Mutating an antibody Fv against a bacterial globin

The target was a globin domain-containing protein from Gammaproteobacteria. Its site was an almost entirely helical surface that mixed hydrophobic patches with acidic and other polar side chains.

Target sequence: MGITRDSKMIDKALIENSFEQAAETLGDITPLVYEQFFAQFPEAEELFNIKGPQFNADLKNKMVSDALYTFMEYLDTPEEVEIVFKYTIPQHVDLNIPMKYFTGLLSAVAQVVCDTTPDQDKAATSASWSALLAKFDALVVKYSTE

Starting antibody Fv: VH: QVQLQESGAELVRPGASVKLSCKASGYSIIYSSMNWVKQRPGQGLEWIGNIYPFEGYTNYNQKFKDKATLTVDKSSNTAYIQLSSPTSEDSAVYYCTRLTVIIQYWGQGTTLTVSA VL: DIQLTQSPALMSASPGEKVTMTCSASSSVNYIYWYQQKPRSSPKPWIYLTSLLKSGVPARFSGSGSGTSYSLTISSMEAEDAATYYCQQLYSTPFTFGGGTKLELK

Structure prediction before any mutation:
């Protein structure tokens, strides 16, 4: 147990401040998150073509909102997020939704938010987001059969 | 301050594999993509491909699929492009770029010359 | 693959003249990104998300468009604006560029 924990600490204030700065600069980030996500996974777009344009837009907004809420909840009560993942990840596996889309959407949110961070703060902010994403990836691995 | 620093100019023989590097400073490349762009003298810009280190994926322009291999060394915050079996058609400036919906960072470019 | 066609390939403008160049996509994209490139230099990001100017870009530049049709406009040409301009889409891989518009000072 001789490893330092400081190099893997998630700085809650940096995460929260980066969200606030992105919201002030960009307003609603949902369209940009999906632009980023579908550029990487264009085939995933058909997962959102279930019903009419309004329903699909509402679904996209809900999923980004849920991701943001889950990131924030992890900063305060990570054990609650783990409980949510314990049940939701197997449900996604049962629906044959590739886990790369799950983590890919989370990563797209982080990219949009971090890219908006001023250059002087970007090194520290991106390190905290990378640590947060690594925690979420570990949960996905833990609760998937793959 | 954010910077993409590319390796220096290269002169290689045809067929001799070459690996170009791009070191990022001022941010972590793990959570983002790194892209590579080719520009031949007097020509336009061609996107070669990108790599997403966190997700572990690469995407290649089909034209370059058998030519280029993209990798990342996370510990050194450095991206690489390896060009196999270079010919004179591969003589160009190679740029590493971060291309997202918000950010378009460009390295200074690396000139590769493949001798005839 | 989404093809981007820039028009015209070459144009000239006198100081003070309004300049407009276009970027046409073979299928709908949501945003276009513009770069300015001068000889022996890397491309400089110029306009992102179709209409937002990068820091340091003069206010005489503007971008507009939607769907498949996009444009870059200079309200009043200055000598320093002579360069080649490229458009790019980041909607789907391969992230293609247009062929460029070379703008020369008349």
């Amino acid at each position: 147990m001789g490893i330092t924990r400081d190099s893997k600490m998630i700085d809650k204030a940096l995460i929260e401040n980066s969200f606030e700065q992105a919201a002030e600069t960009l307003g609603d980030i949902t369209p940009l998150v999906y632009e980023q996500f579908f550029a990487q996974f264009p085939e995933a777009e058909e997962l959102f073509n279930i019903k009419g344009p309004q329903f699909n837009a509402d679904l996209k907004n809900k999923m980004v909102s849920d991701a943001l809420y889950t990131f924030m909840e992890y900063l305060d009560t990570p054990e609650e997020v783990e409980i949510v993942f314990k049940y939701t990840i197997p449900q996604h596996v049962d629906l044959n939704i590739p886990m790369k889309y799950f983590t890919g959407l989370l990563s797209a949110v982080a990219q949009v938010v971090c890219d908006t961070t001023p250059d002087q703060d970007k090194a520290a902010t991106s390190a905290s987001w990378s640590a947060l994403l690594a925690k979420f990836d570990a949960l996905v691995v833990k609760y998937s059969t793959e | 301050q954010v910077q993409l620093q590319e390796s220096g100019a290269e002169l290689v023989r045809p067929g001799a594999s070459v690996k170009l590097s791009c070191k990022a400073s001022g941010y972590s490349i793990i959570y983002s993509s790194m892209n590579w762009v080719k520009q031949r003298p007097g020509q336009g810009l061609e996107w070669i491909g990108n790599i997403y280190p966190f997700e572990g994926y690469t995407n290649y322009n089909q034209k370059f699929k058998d030519k280029a291999t993209l990798t990342v060394d996370k510990s050194s915050n450095t991206a690489y492009i390896q060009l196999s079996s270079p010919t004179s058609e591969d003589s160009a400036v190679y740029y590493c770029t971060r291309l997202t919906v918000i950010i378009q960072y460009w390295g200074q470019g690396t000139t590769l010359t493949v001798s005839a | 693959d989404i093809q981007l066609t820039q028009s015209p390939a070459l144009m000239s403008a006198s100081p003070g003249e309004k300049v407009t160049m276009t970027c046409s996509a073979s299928s709908s994209v949501n945003y276009i990104y513009w770069y300015q490139q001068k000889p022996r230099s890397s491309p400089k990001p110029w306009i992102y998300l179709t209409s937002l100017l990068k820091s340091g870009v003069p206010a005489r530049f503007s971008g507009s468009g939607s769907g498949t049709s996009y444009s870059l406009t200079i309200s009043s040409m200055e000598a320093e604006d002579a360069a080649t301009y490229y458009c790019q889409q980041l909607y789907s891989t391969p992230f293609t560029f247009g062929g460029g518009t070379k703008l020369e000072l008349k």

All structures and binding effects described here were computed, not measured. Antibody residues are marked HC (heavy chain) or LC (light chain) and numbered sequentially along each chain.

At the start, HC CDR3 lay against target Asp115 and reached across to Leu26, Glu35 and Gln36. HC CDR1 ran along the target helix bearing Ala123, Ser126 and Leu133, HC CDR2 met target Gln40, Phe41 and Asp137, and the LC loops covered target Leu32, Glu35 and Ala39. Each mutant was made from, and compared with, the best design so far, called the template, and replaced it only if predicted to bind better.

The first mutant combined HC Y57K, HC Y105K and LC L90D, and was strongly disfavored by the calculation. In the template, HC Tyr57 rested on target Phe41, HC Tyr105 hydrogen-bonded to target Asp119 and Lys122, and LC Leu90 grazed target Glu35 and Ala39. The mutant could not be placed reliably. Losing the tyrosine contacts or putting an acid near target Glu35 may have hurt, but the effects could not be separated.

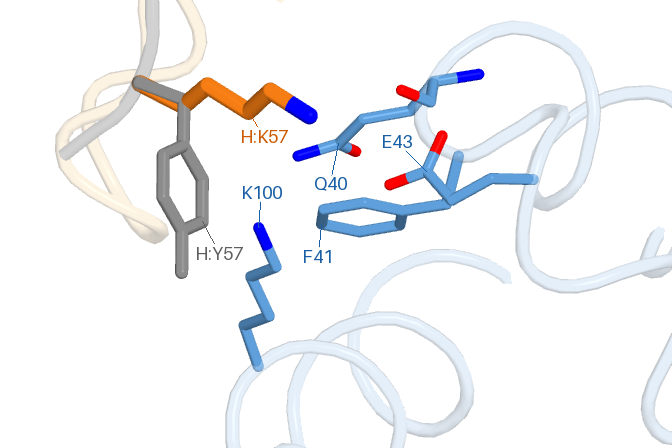
HC Y57K overlaid on the template pose near target Gln40 and Phe41, with the old side chain gray, the new one orange and target residues blue. Only one of the repeated predictions is pictured each time, with dashes for its possible hydrogen bonds; the text follows the consensus of the predictions, so the two can differ.

With HC R98N alone, computed binding went down sharply. HC Arg98, in CDR3, had formed a salt bridge with target Asp115. Asparagine is neutral and much shorter, so loss of that charge pair was the likely cause, although the mutant gave no dependable structure to confirm it.

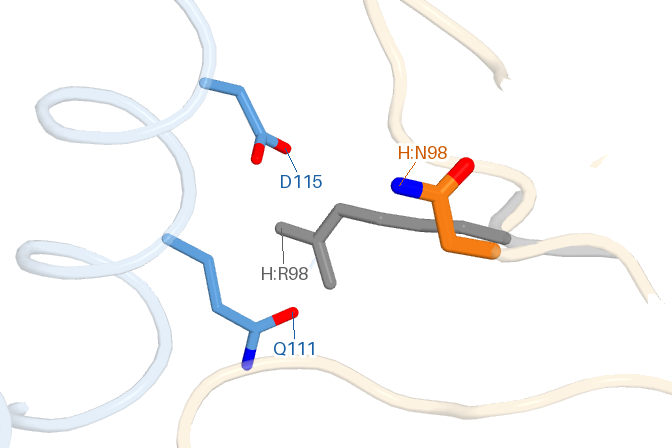
HC R98N overlaid on the template pose beside target Gln111 and Asp115.

HC Y31I with HC T100S was predicted to improve binding, and this mutant became the template. In CDR1, HC Tyr31 had lain against target Gln111, Cys114 and Leu133; isoleucine exchanged Gln111 for Ser126 and Ser130, and HC Ser28 also settled against target Ser126. In CDR3, HC Ser100 kept the threonine's hydrogen bond to target Asp115. A compact aliphatic side chain may have fitted better between the helices, though neither mutation was tested alone.

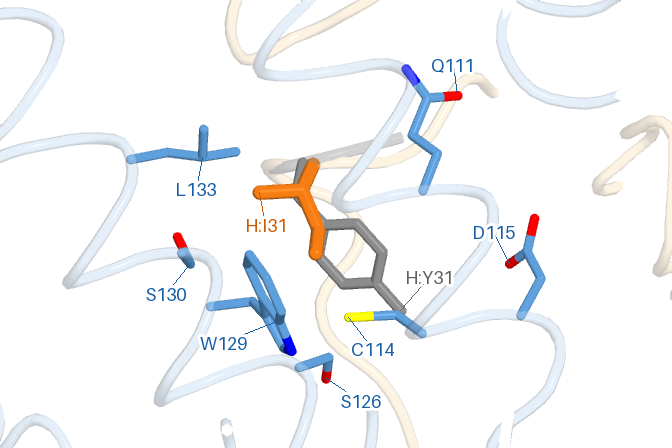
HC Y31I among target Gln111, Cys114, Ser126, Ser130 and Leu133.

The mutant carrying HC I31F, HC Y57M and HC V101K was expected to be a much weaker binder. HC Ile31 had occupied the patch around target Cys114, HC Tyr57 had touched target Gln40 and Phe41, and HC Val101 had leaned on target Glu35 while making a backbone hydrogen bond to Gln36. The new contacts were too uncertain to read. A rigid ring or a long charged chain might have crowded a space suited to a smaller residue.

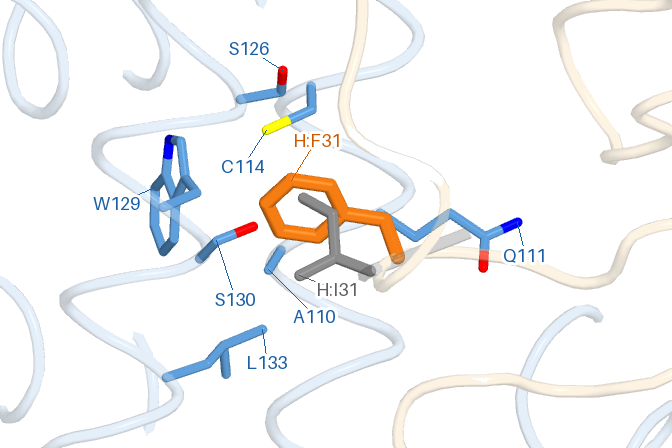
HC I31F among target Cys114, Ser126, Trp129, Ser130 and Leu133.

HC I30V, HC V101S and LC Y31K together left computed binding about the same, and were not kept. HC position 30 only brushed target Ser130, before and after. HC Ser101 replaced the valine's contacts with a hydrogen bond to target Glu35. LC Lys31 merely skimmed that glutamate, whereas the tyrosine had covered both it and target Leu32. The new polar bond may have offset the lost packing.

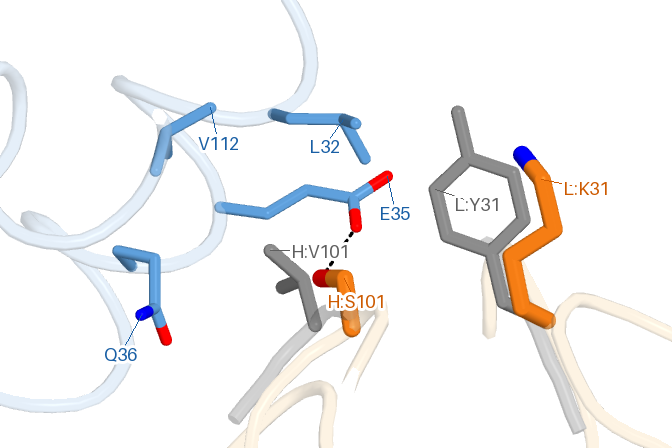
HC V101S and LC Y31K near target Leu32, Glu35 and Gln36.

HC I30K was predicted to impair binding severely. HC Ile30 had made only glancing contact with target Ser130, and no trustworthy complex emerged for the mutant, so the contacts did not explain the drop. Since valine had been tolerated in the previous combination, CDR1 may have needed a hydrophobic residue here to hold its shape.

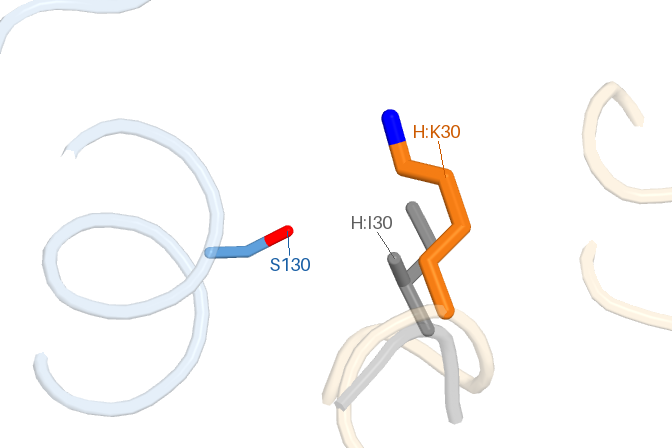
HC I30K overlaid on the template pose near target Ser130.

Pairing HC S100K with LC Y91T was heavily disfavored by the calculation. HC Ser100 had hydrogen-bonded to target Asp115, while LC Tyr91, in CDR3, sat at the fringe of target Glu35 and Ala39. The mutant's position on the target was unresolved. Lysine beside an aspartate looks attractive, but it may have been too long for this spot; the LC mutation could also have contributed.

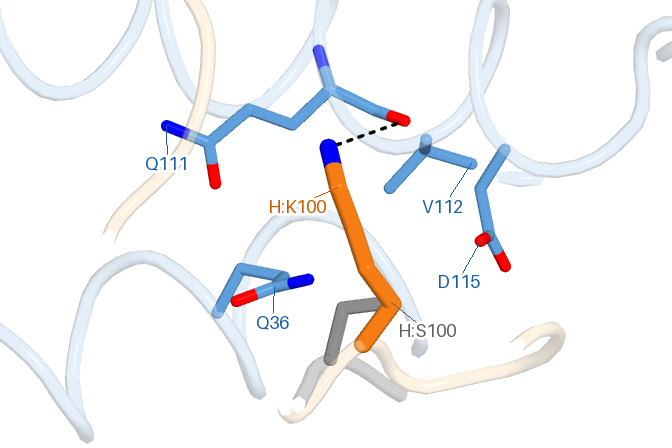
HC S100K beside target Gln36, Gln111, Val112 and Asp115.

With LC L52N, computed binding went up, and the mutation joined the template. Neither leucine nor asparagine at this CDR2 position made lasting contact with the target, so the interface offered no explanation. An indirect effect on the loop was possible.

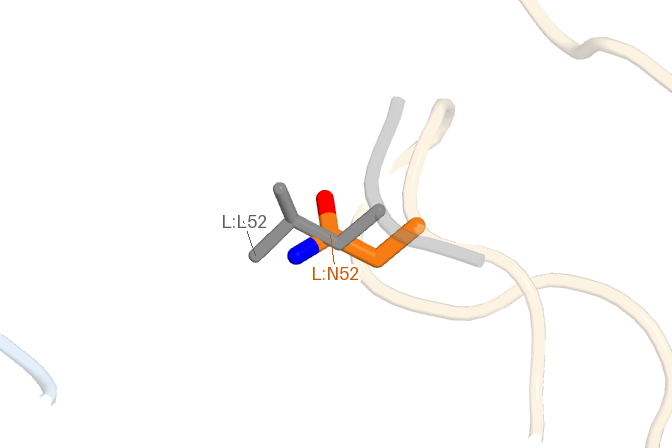
LC L52N, with no target residue close enough to be drawn.

HC Y27L made little difference to predicted binding, and the template stayed as it was. Leucine rested on target Lys122 just as tyrosine had, suggesting that this CDR1 contact did not require a ring. Elsewhere, changes appeared to balance: HC Ser28 and HC Ile30 engaged target Ser130, HC Ile102 moved from target Leu26 to Leu32, and HC Arg98 lost a hydrogen bond to target Gln111.

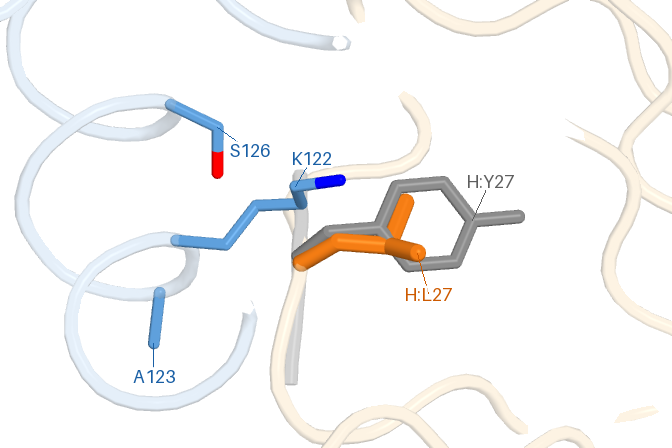
HC Y27L beside target Lys122, Ala123 and Ser126.

Combining HC S28L, HC Y52H and HC S100Q gave what was expected to be a far weaker binder. HC His52 kept the contact with target Gln40, and HC Gln100 still hydrogen-bonded to target Asp115, but the antibody shifted. HC Leu28 lacked the serine's backbone hydrogen bond with target Ser126, HC Gly26 lost its backbone bond to target Ala123, and HC Ile31 left target Ser126 and Ser130. New contacts from HC Ile30 to target Ala110 and Cys114 apparently could not compensate.

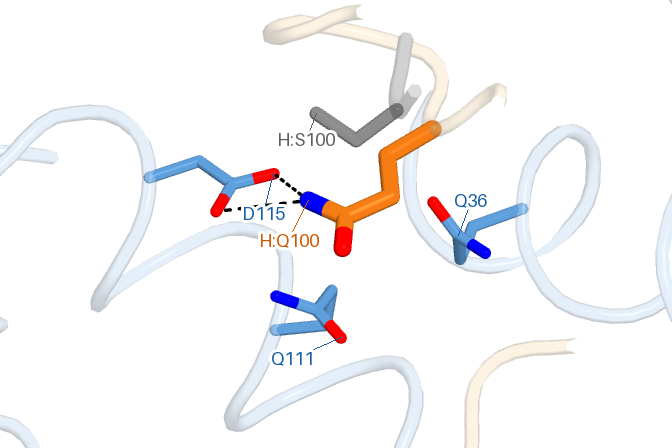
HC S100Q beside target Gln36, Gln111 and Asp115.

HC Y52R was neither favored nor disfavored by the calculation, and was set aside. The CDR2 arginine stayed against target Gln40 and added hydrogen bonds to target Ser107 and Gln111, while HC Val2 and HC Tyr27 also gained contacts. In return, HC Arg98 let go of target Gln111, HC Ile31 of target Leu133, and HC Tyr57 of target Gln40. The new interactions seemed only to replace existing ones.

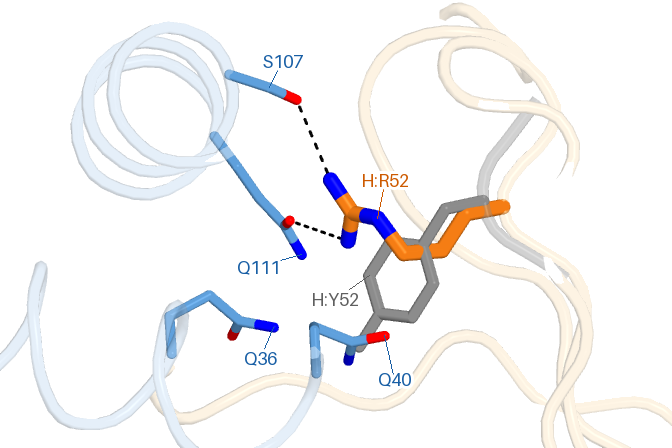
HC Y52R among target Gln36, Gln40, Ser107 and Gln111.

HC R98L with HC I102A was predicted to impair binding. Leucine lost the arginine's salt bridge to target Asp115 and hydrogen bond to Gln111. HC Ala102 no longer reached target Leu26, though it gained a backbone hydrogen bond to target Asp115, and HC Tyr105 released target Lys122. As with HC R98N, the missing charge pair probably mattered.

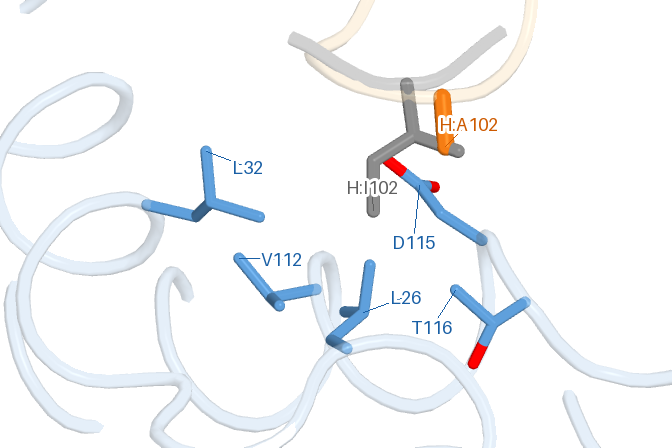
HC I102A near target Leu26, Leu32, Asp115 and Thr116.

The mutant with HC Y57M, HC I102Y and LC Y91K was expected to be a stronger binder, and all three mutations were carried forward. HC Met57 preserved the contacts with target Gln40 and Phe41. In CDR3, HC Tyr102 kept target Leu26 and Asp115 and extended to Thr116. LC Lys91 remained peripheral, brushing target Phe38 as well as Glu35 and Ala39. The new tyrosine's broader surface was a plausible source of the gain, but no mutant isolated it.

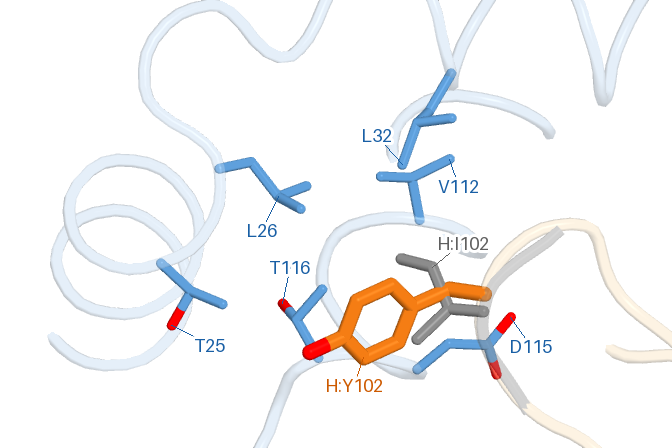
HC I102Y near target Thr25, Leu26, Asp115 and Thr116.

With HC I31F, HC Y52R and HC V101N, computed binding went down steeply. HC Ile31 had nestled by target Cys114, Trp129 and Leu133, HC Tyr52 against target Gln40, and HC Val101 against target Leu32, Glu35 and Gln36. No reliable arrangement was found for the mutant. HC Y52R had made little difference earlier, which cast suspicion on the other two; phenylalanine had now appeared in two disfavored mutants, but always alongside a change at HC position 101.

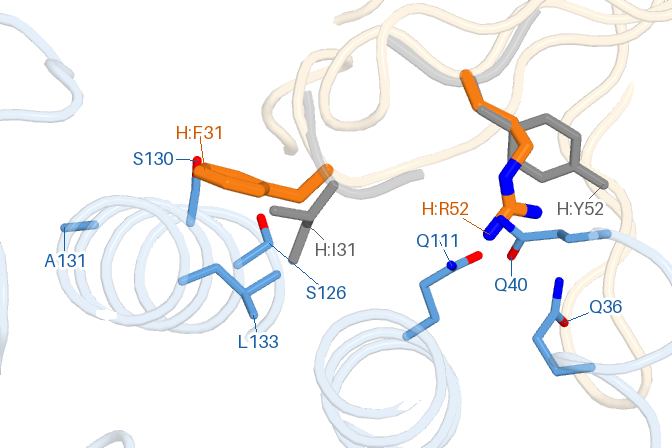
HC I31F and HC Y52R overlaid on the template pose near target Gln40, Gln111, Ser130 and Leu133.

HC S28H left computed binding essentially level and was not adopted. Histidine retained the packing and backbone hydrogen bond with target Ser126 and added contact with target Ala127, while HC Ile31 lost target Leu133. A bond made through the backbone can survive a side-chain change, which may explain the tolerance.

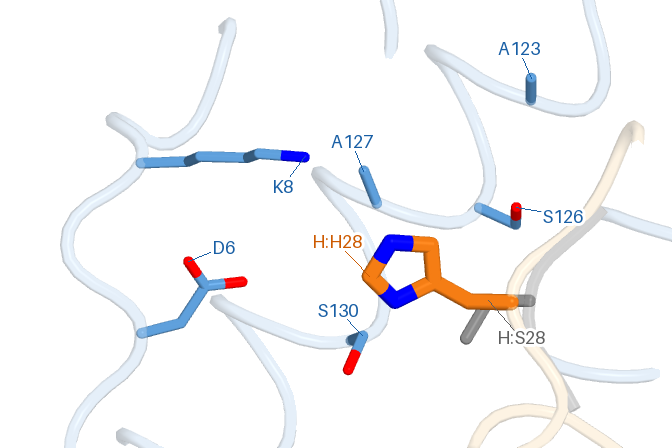
HC S28H beside target Ala123, Ser126, Ala127 and Ser130.

The mutant with HC Y27F, HC I103V and LC L90F was expected to bind about as well as the template, which stayed unchanged. HC Phe27 still met target Lys122, and HC Val103 target Asp115. LC Phe90 pressed on target Gln36 and Ala39, where leucine had only grazed Ala39. That gain was perhaps cancelled as HC Ile31 lost target Trp129, HC Val101 its packing on target Gln36, and HC Tyr105 its bond to target Asp119.

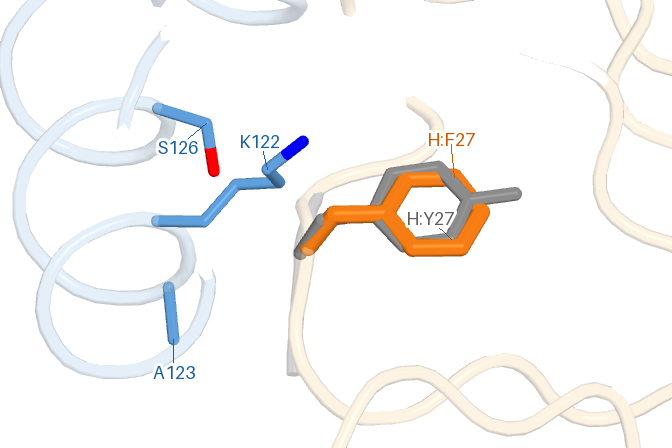
HC Y27F beside target Lys122, Ala123 and Ser126.

HC E55K was strongly disfavored by the calculation. In CDR2, HC Glu55 had hydrogen-bonded to target Gln40 and Ser107. Lysine gave these up for a salt bridge with target Asp137; HC Tyr27 gained contacts, and HC Ile31 lost target Leu133. The new charge pair was apparently worth less than the hydrogen bonds it replaced.

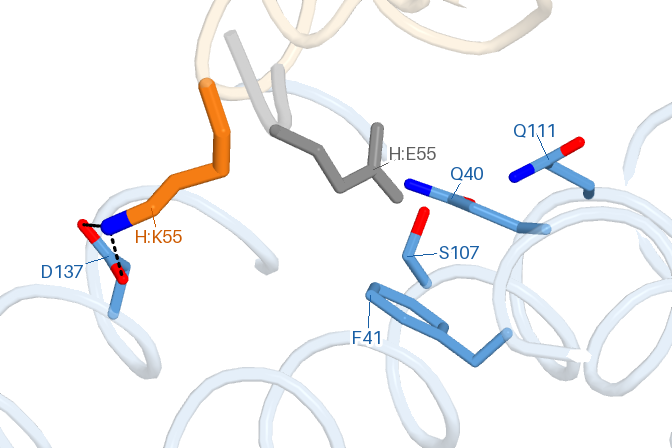
HC E55K among target Gln40, Ser107 and Asp137.

The best design carried HC Y31I, Y57M, T100S and I102Y with LC L52N and Y91K. It was expected to be a much stronger binder than the starting Fv, and its interface was predicted with confidence.

Final design: VH: QVQLQESGAELVRPGASVKLSCKASGYSIIISSMNWVKQRPGQGLEWIGNIYPFEGMTNYNQKFKDKATLTVDKSSNTAYIQLSSPTSEDSAVYYCTRLSVYIQYWGQGTTLTVSA VL: DIQLTQSPALMSASPGEKVTMTCSASSSVNYIYWYQQKPRSSPKPWIYLTSNLKSGVPARFSGSGSGTSYSLTISSMEAEDAATYYCQQLKSTPFTFGGGTKLELK

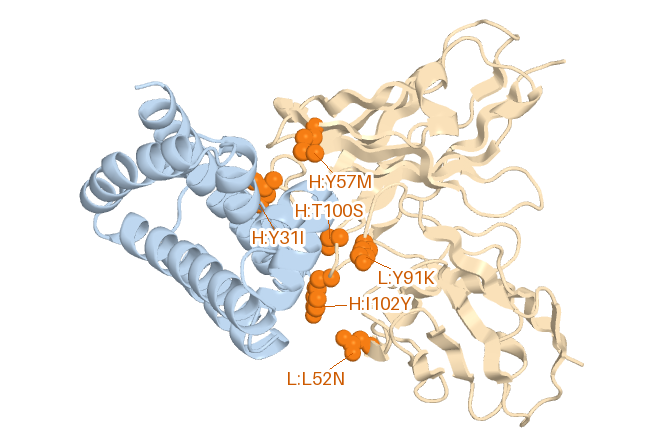
The final complex, with the target pale blue, the antibody pale orange and side chains that differ from the start as orange spheres.

The predictions favored a binder built around target Asp115, with arginine at HC 98 for the salt bridge, a small hydroxyl side chain at HC 100, and tyrosine at HC 102 and a branched aliphatic residue at HC 103 for packing. They also favored designs with a compact hydrophobe at HC 31, a small residue at HC 101, glutamate at HC 55 to accept hydrogen bonds, and intact HC CDR1 backbone bonds to target Ala123 and Ser126. Asparagine was preferred to leucine at LC 52, despite making no lasting contact, and HC 27 and HC 52 allowed some variety. The clearest changes to avoid were removing HC Arg98 and placing lysine at HC 30 or HC 55. Phenylalanine at HC 31 and long side chains at HC 100 or HC 101 were also suspect, though seen only in combinations. Acidic as the site was, added positive charge was no dependable route to better predicted binding.